Antibody Fv design against a recombinase-like domain-containing protein

The binder covers a patch of helices and a connecting loop on the target, a recombinase-like domain-containing protein from Alphaproteobacteria. All structures and binding outcomes here are computed predictions, not measurements.

Target sequence: MKKPFIPYNETHQTRCREPDPYENLIGDALEAAFARGATTLGGILPVLVERDIPAPDGGAWSEASLAAELARLAA

Starting Fv: VH: EVQLVESGGGLVQPGGSLRLSCAASGFTNGFGIMHWVRQAPGKGLEWVASIFLVFGLTSYADSVKGRFTISADTSKNTAYLQMNSLRAEDTAVYYCARDIFRISPTPSDASYIAYWGQGTLVTVSS VL: DIQMTQSPSSLSASVGDRVTITCRASQSVGDELAWYQQKPGKAPKLLIYSVTKLASGVPSRFSGSRSGTDFTLTISSLQPEDFATYYCQQYYSYITFGQGTKVEIK

Here is the predicted structure of the unmutated complex.
Amino acid sequence: MKKPFIPYNETHQTRCREPDPYENLIGDALEAAFARGATTLGGILPVLVERDIPAPDGGAWSEASLAAELARLAA
Amino acid sequence: EVQLVESGGGLVQPGGSLRLSCAASGFTNGFGIMHWVRQAPGKGLEWVASIFLVFGLTSYADSVKGRFTISADTSKNTAYLQMNSLRAEDTAVYYCARDIFRISPTPSDASYIAYWGQGTLVTVSS
Amino acid sequence: DIQMTQSPSSLSASVGDRVTITCRASQSVGDELAWYQQKPGKAPKLLIYSVTKLASGVPSRFSGSRSGTDFTLTISSLQPEDFATYYCQQYYSYITFGQGTKVEIK
Repeated sequence: MKKPFIPYNETHQTRCREPDPYENLIGDALEAAFARGATTLGGILPVLVERDIPAPDGGAWSEASLAAELARLAA
Repeated sequence: EVQLVESGGGLVQPGGSLRLSCAASGFTNGFGIMHWVRQAPGKGLEWVASIFLVFGLTSYADSVKGRFTISADTSKNTAYLQMNSLRAEDTAVYYCARDIFRISPTPSDASYIAYWGQGTLVTVSS
Repeated sequence: DIQMTQSPSSLSASVGDRVTITCRASQSVGDELAWYQQKPGKAPKLLIYSVTKLASGVPSRFSGSRSGTDFTLTISSLQPEDFATYYCQQYYSYITFGQGTKVEIK
């Protein structure tokens, strides 16, 4: 059985979906971090903590989990 | 293999303009935060600007706000620094640099400026 | 804005010496502090992040510590390849570097 074809598509359905409230919180935190010049991954992490935004699993952030979440949001 | 290559440095008169480029390769998804850091001859390091490529977020040091613009072309994995209204005190080696963004379940040193280019010299003099 | 003051500005040491470099932040930066090594004509190299965590491939003779707003880089037994200039860097609010400490051969 052949593997399913996954076509590349420059027009993505996700552009039309309503923003997830959690994703908006992360986005707002990123904007706040850049406004104060906290522009490294390690500098962004405290901004999320200060805003009481938990990691996706409901727990504490790590550098690895933050990098993974930001990569997911960028997709 | 991760590689950052700066270009576009040179000699320019005060009040002039120059555009620096930083080509990045070896990153798996073009994902990361790019920085410009400069070092005047015989002096220490000074952060200039940062851009989070895929989100289009920027930040600038006060010394360059309004004169410098950081930008990126994600399709080319390249960051740029447009420098306008140049002054003698802008004379420096300009490094581009990038955080390590490892998308991995294991801990890493991804939080910090870990990759640096070779630098490109900008000289502002009459 | 947050200023980082390093001391000493230079020091002379011999291979095998214990070397200590300090950096004082003008206000709290939490654990958002890194140390870099730079050799002449080269770009800086990350040594330590989050005050105490060694970057990948960095020898264990390098260590970092904090007391309040005072930060310390220690090289427990100086090696020939450690003669360089060292910078602290805070990344809590903006990015600012200390002025550097040059470690020279005695």

Binder residues are marked HC (heavy chain) or LC (light chain), and unmarked residues are the target's. Numbering is sequential along each chain. Each variant is made from, and compared with, the best design so far, called the template.

The first variant combines HC His35→Ser, HC Asp99→Leu and LC Tyr92→Ala. The histidine touches Thr39, the aspartate touches Thr40, and the tyrosine hydrogen-bonds to Arg36 and Glu50. Of the two designs, the template is predicted to be by far the better binder. No reliable pose emerges, perhaps because several polar contacts are disturbed at once.

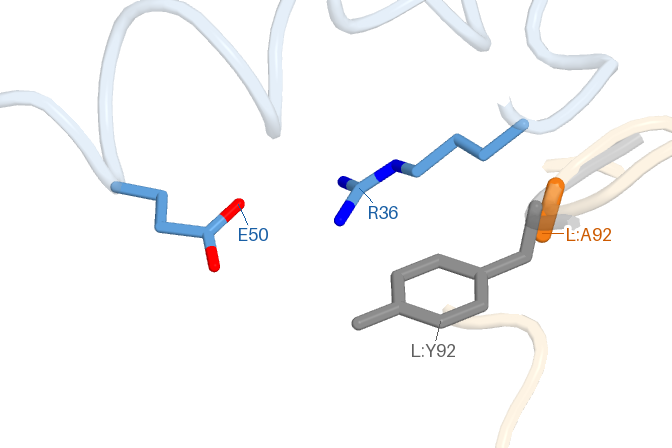
LC Tyr92→Ala near Arg36 and Glu50, with the old side chain gray, the new one orange and target residues blue. Only one of the repeated predictions is pictured each time, with dashes for its possible hydrogen bonds; the description keeps to bonds found in a majority of the models.

HC Leu57→Ala, HC Asp99→Tyr and LC Ile95→Val alter a leucine lying against Leu30, Glu31 and Phe34, the aspartate beside Thr40, and an isoleucine grazing the target's loop. Together they are expected to lower affinity greatly. The binder cannot be placed with confidence, so the cause is unresolved.

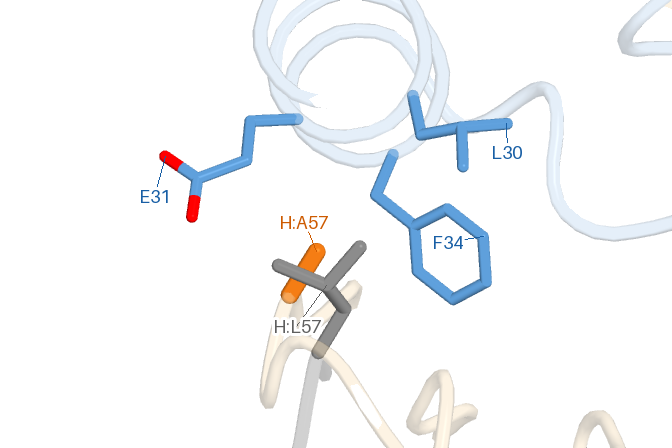
HC Leu57→Ala with Leu30, Glu31 and Phe34.

Next come HC Phe31→Leu, HC Ile100→Gln and LC Ile95→His. HC Phe31 rests on Leu70, Ala71 and Ala74, HC Ile100 has no lasting contact, and LC Ile95 grazes Gly37, Thr39 and Thr40. This variant is a stronger predicted binder and becomes the template. LC His95 hydrogen-bonds to Thr39 and LC Tyr94 to the Ala35 backbone, while neither new HC residue keeps a contact and HC Tyr112 loses its bond to Glu63. Better polar pairing with the loop may outweigh the losses.

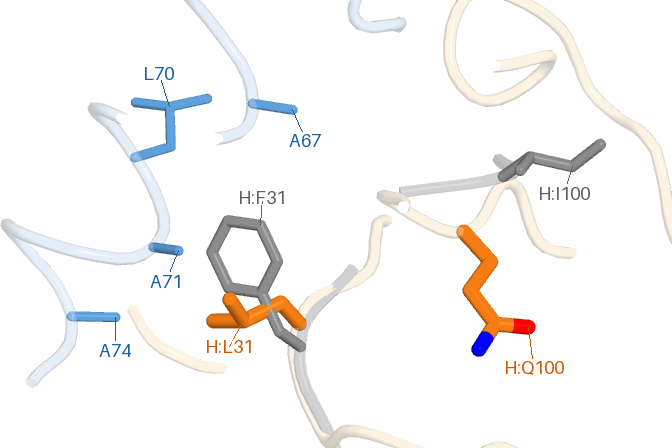
HC Phe31→Leu and HC Ile100→Gln with Ala67, Leu70, Ala71 and Ala74.

HC Asp99→Gln replaces a residue that now only brushes Leu41. Against the template, it likely loses on computed binding. The glutamine bonds to the Thr39 backbone, but HC His35 and HC Ser50 lose Thr39, and Thr40 trades HC Ile33 for LC Glu32 and LC Tyr91. This rearrangement may cost more than the new bond returns.

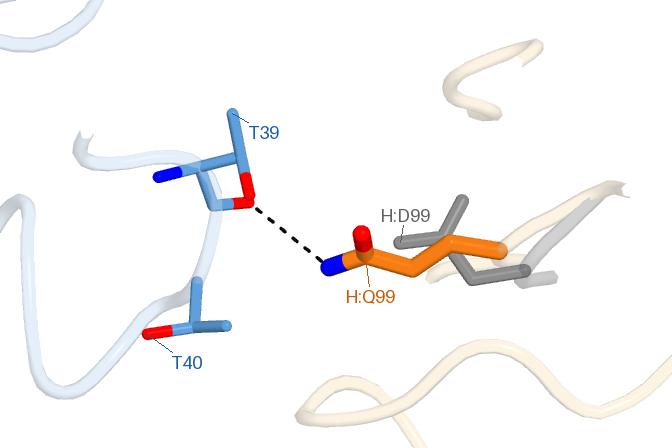
HC Asp99→Gln with Thr39 and Thr40, the old binder laid onto the new pose.

HC Phe52→Thr, LC Ser50→Thr and LC Tyr94→Ser come together. The phenylalanine sits against Phe34 and Leu70, the serine skims Glu63, and the tyrosine hydrogen-bonds along the backbone from Ala35 to Gly37. If we introduce all three, we expect much looser binding. No dependable pose is found, plausibly because two aromatic contacts are removed.

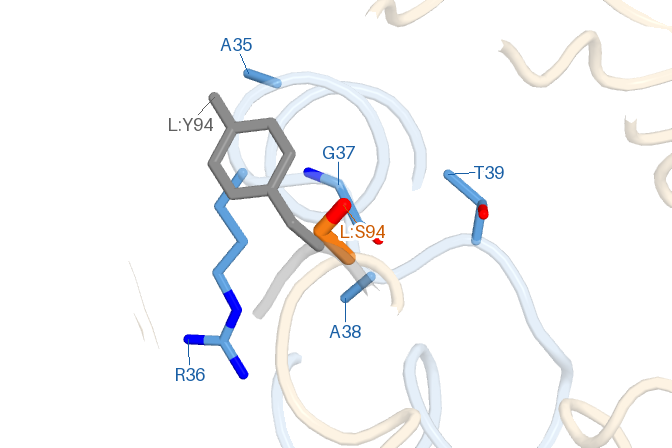
LC Tyr94→Ser with Ala35 through Thr39, the variant laid onto the template's pose.

HC His35→Met, HC Ser59→Glu and HC Ser111→Phe affect the histidine on Thr39, a serine bonded to the Phe34 backbone, and a serine bonded to Thr40 and Glu63. Once they are made, the binder is predicted to grip far more loosely. Its placement is uncertain, though larger side chains may fit poorly where the serines sit.

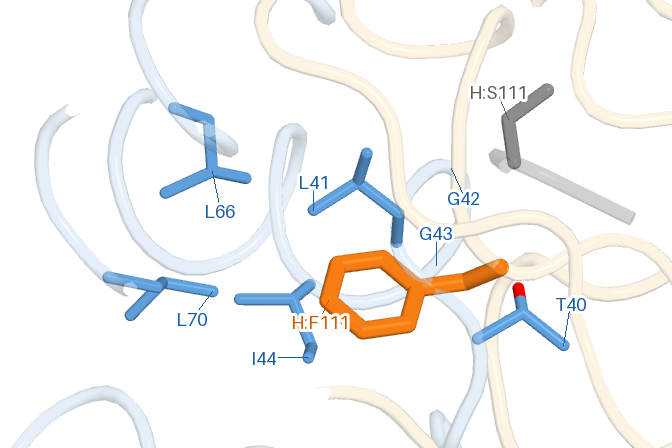
HC Ser111→Phe with Thr40 through Ile44, Leu66 and Leu70, the variant laid onto the template's pose.

HC Leu57→Ile reshapes the side chain facing Leu30, Glu31 and Phe34. Between template and variant, the prediction strongly favors the template. Isoleucine touches the same residues, so the contacts do not explain the gap. Branching close to the backbone may sit badly against this helix.

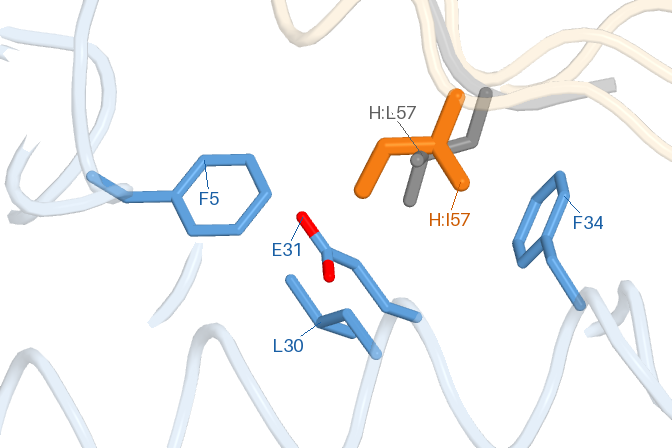
HC Leu57→Ile with Phe5, Leu30, Glu31 and Phe34.

HC Leu57→Ala returns at that helix, with HC Phe101→Leu and HC Ser111→Glu. The phenylalanine touches Leu41, Ala67 and Leu70, and the serine touches Thr40, Leu41 and Glu63. The set is expected to raise affinity and is carried forward. The pose shifts: HC Ala57 keeps the leucine's partners, HC Leu31 reaches Leu70, HC Phe52 reaches Leu30, and LC Glu32 bonds to Thr40. HC Leu101 and HC Glu111 make little contact, and HC Ile33, HC His35 and HC Ser50 give up loop contacts. The smaller side chains may let the binder reseat, but no single replacement can take the credit.

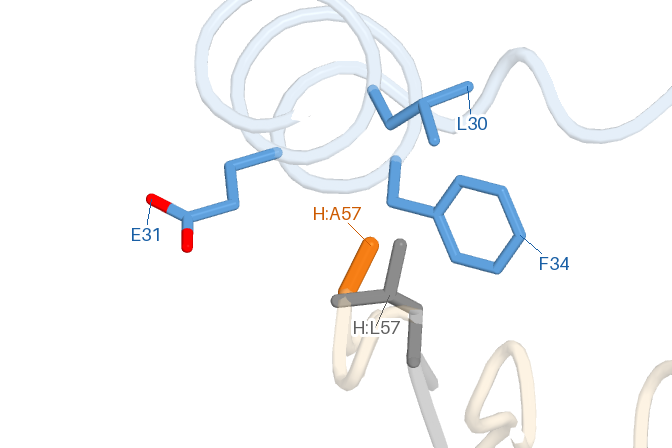
HC Leu57→Ala beside Leu30, Glu31 and Phe34.

HC Asp99→Gln is tried on this template, where the aspartate has no stable contact. The variant is modelled as the stronger binder and becomes the template. Glutamine again bonds to the Thr39 backbone. The contacts it displaced before are already gone, which probably explains the reversal.

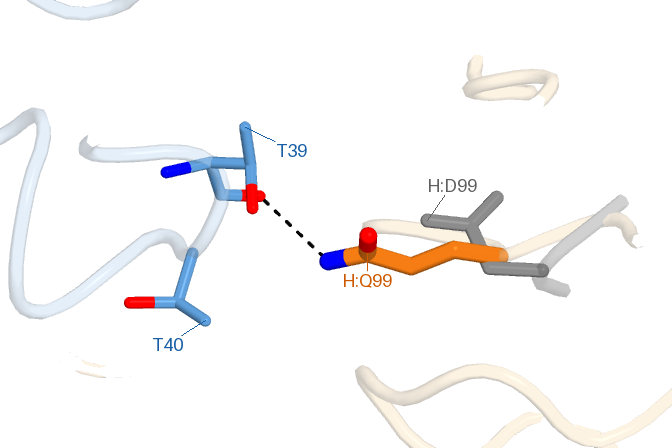
HC Asp99→Gln with Thr39 and Thr40.

HC Ser59→Tyr, HC Leu101→Ile and LC Ser93→Asn change a leucine on Leu41 and serines bonded to the backbones of Phe34 and Arg36. Against the template, they likely lose heavily on predicted binding. The pose shifts, with the isoleucine moving to Phe34 and Ile44. The asparagine keeps its backbone bond but the tyrosine does not, and HC Phe55 and HC Ala57 lose helix contacts, a plausible source of the penalty.

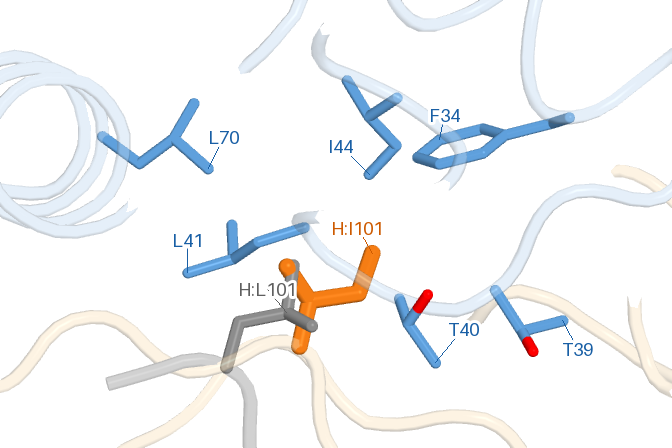
HC Leu101→Ile with Phe34, Leu41, Ile44 and Leu70.

HC Ala57→Leu restores bulk against Leu30, Glu31 and Phe34, while HC Ser104→Gly and HC Ser108→Glu change residues without lasting contacts. If we introduce these, we expect looser binding. Leucine keeps the same partners, but HC Phe52 loses Leu70, suggesting that the extra bulk disturbs nearby packing.

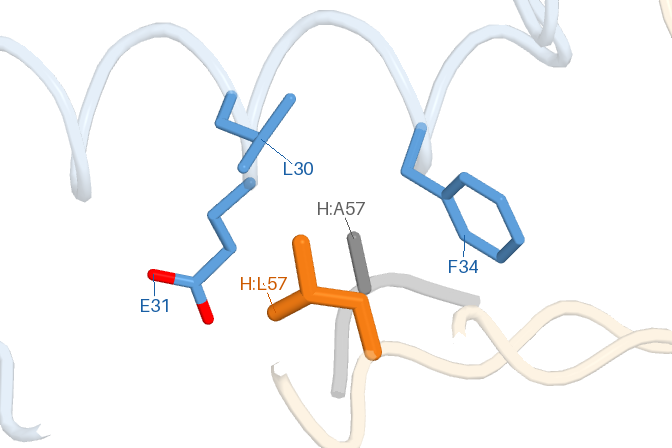
HC Ala57→Leu with Leu30, Glu31 and Phe34.

LC Tyr92→Glu and LC Tyr94→Phe replace a tyrosine skimming Gly37 and Ala38 and another that covers Arg36 and Gly37 and bonds to Ala35. With both made, the binder is predicted to grip about as tightly, and the template stays. Glutamate skims the same residues, and phenylalanine loses only the Ala35 bond, so the ring seems to matter more than its hydroxyl.

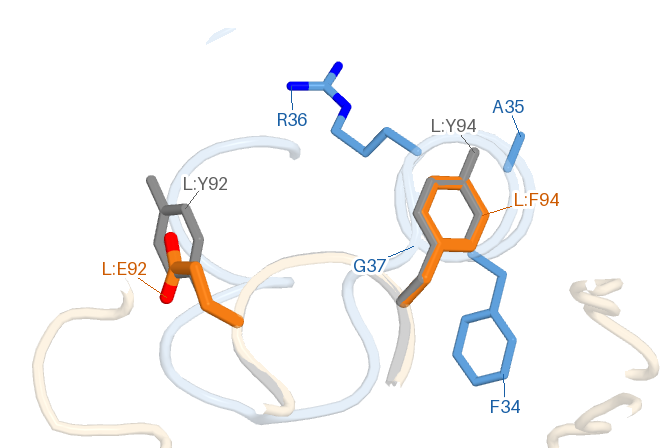
LC Tyr94→Phe and LC Tyr92→Glu with Phe34 through Gly37.

HC Ala57→Ile again enlarges the residue facing Leu30, Glu31 and Phe34. Of the two designs, the better predicted binder is the template. Isoleucine retains those partners, but HC Phe52 loses Leu30 and Leu70, and HC Phe55 loses Leu70. It may prop the neighboring rings away from the helices.

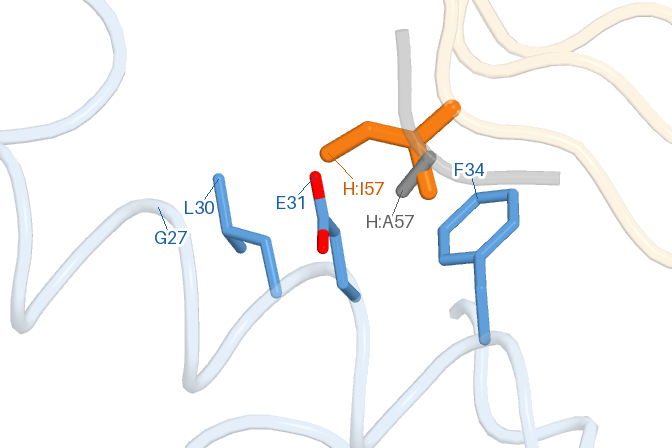
HC Ala57→Ile with Gly27, Leu30, Glu31 and Phe34.

HC Leu101→Gly, HC Ile103→Val and LC Tyr94→Phe alter the leucine on Leu41, an isoleucine brushing Ala67, and the tyrosine along Ala35 to Gly37. They are expected to lower affinity sharply. Glycine holds no contact, valine grazes Ala71, and phenylalanine again lacks the Ala35 bond. Since that loss appears tolerable, the HC replacements are likelier causes, especially the flexible glycine that leaves Leu41 without its partner.

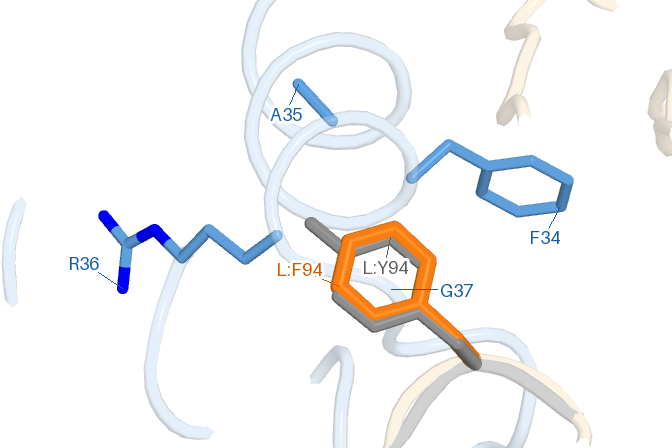
LC Tyr94→Phe with Phe34 through Gly37, the old binder laid onto the new pose.

HC Gly30→Lys and HC Ile51→Val change residues in faint contact with Ala74 and Phe34, respectively. This variant is computed to be a stronger binder and becomes the template. Both contacts stay faint, while HC Gln99 gains a further hydrogen bond to Thr39. The benefit may be indirect, but that bond also appears in losing variants and cannot explain it alone.

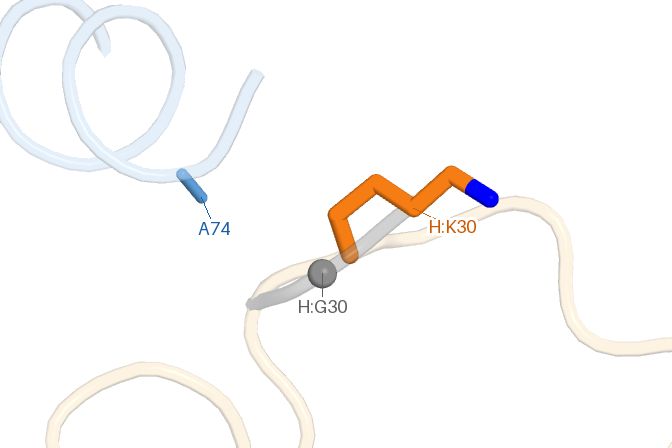
HC Gly30→Lys with Ala74.

HC Ile103→Ser, LC Tyr91→Trp and LC Tyr94→Glu replace residues resting on Ala71, on Thr40, and on Arg36 and Gly37, respectively. Against the template, they likely lose by a wide margin in modelled binding. Tryptophan keeps Thr40, serine scarcely reaches Ala71, and glutamate makes only a backbone bond to Arg36. Lost packing probably contributes, as may repulsion from LC Glu32, now close to Glu63.

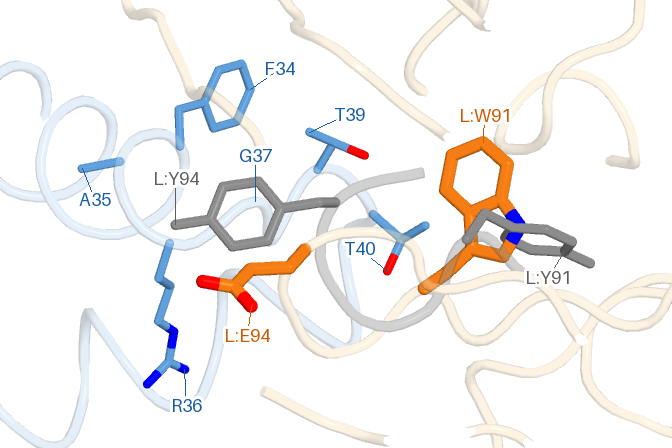
LC Tyr94→Glu and LC Tyr91→Trp with Arg36, Gly37, Thr39 and Thr40.

The best design is predicted to bind far better than the starting Fv. It carries HC Gly30→Lys, HC Phe31→Leu, HC Ile51→Val, HC Leu57→Ala, HC Asp99→Gln, HC Ile100→Gln, HC Phe101→Leu, HC Ser111→Glu and LC Ile95→His.

Final Fv: VH: EVQLVESGGGLVQPGGSLRLSCAASGFTNKLGIMHWVRQAPGKGLEWVASVFLVFGATSYADSVKGRFTISADTSKNTAYLQMNSLRAEDTAVYYCARQQLRISPTPSDAEYIAYWGQGTLVTVSS VL: DIQMTQSPSSLSASVGDRVTITCRASQSVGDELAWYQQKPGKAPKLLIYSVTKLASGVPSRFSGSRSGTDFTLTISSLQPEDFATYYCQQYYSYHTFGQGTKVEIK

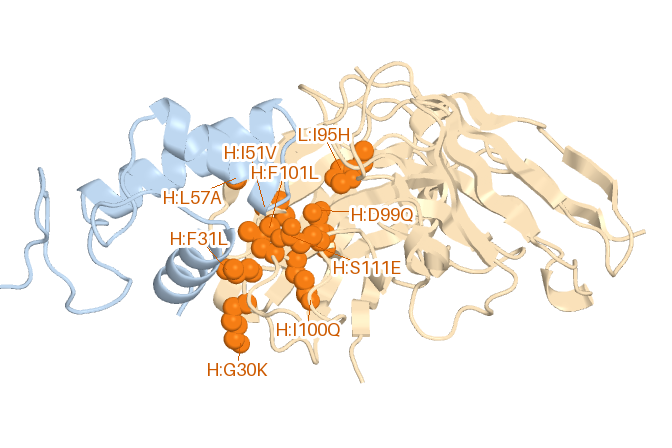
The final complex, with the target pale blue, the binder pale orange and side chains that differ from the start as orange spheres.

On the helices, the predictions favor hydrophobic cover: HC Phe52 and HC Phe55 across Leu30, Phe34, Leu70, Leu73 and Ala74, with HC Leu31 and HC Ile103 at Ala71. In the final pose, HC 57 does best with a small alanine, and HC 101 with a leucine against Leu41 and Ile44.

Around the loop, they favor hydrogen bonds to the target's backbone, from HC Ser59 to Phe34, LC Ser93 to Arg36, HC Glu111 to Leu41 and, where the pose suits it, HC Gln99 to Thr39. An aromatic ring at LC 94 covers Arg36 and Gly37, and HC Arg102 forms a salt bridge with Glu63. The predictions argue most directly against isoleucine at HC 57. On the weaker evidence of combined replacements, they also discourage large residues at HC 59, bulky hydrophobic ones at HC 99, glycine at HC 101, and removing the rings at HC 52 or LC 94.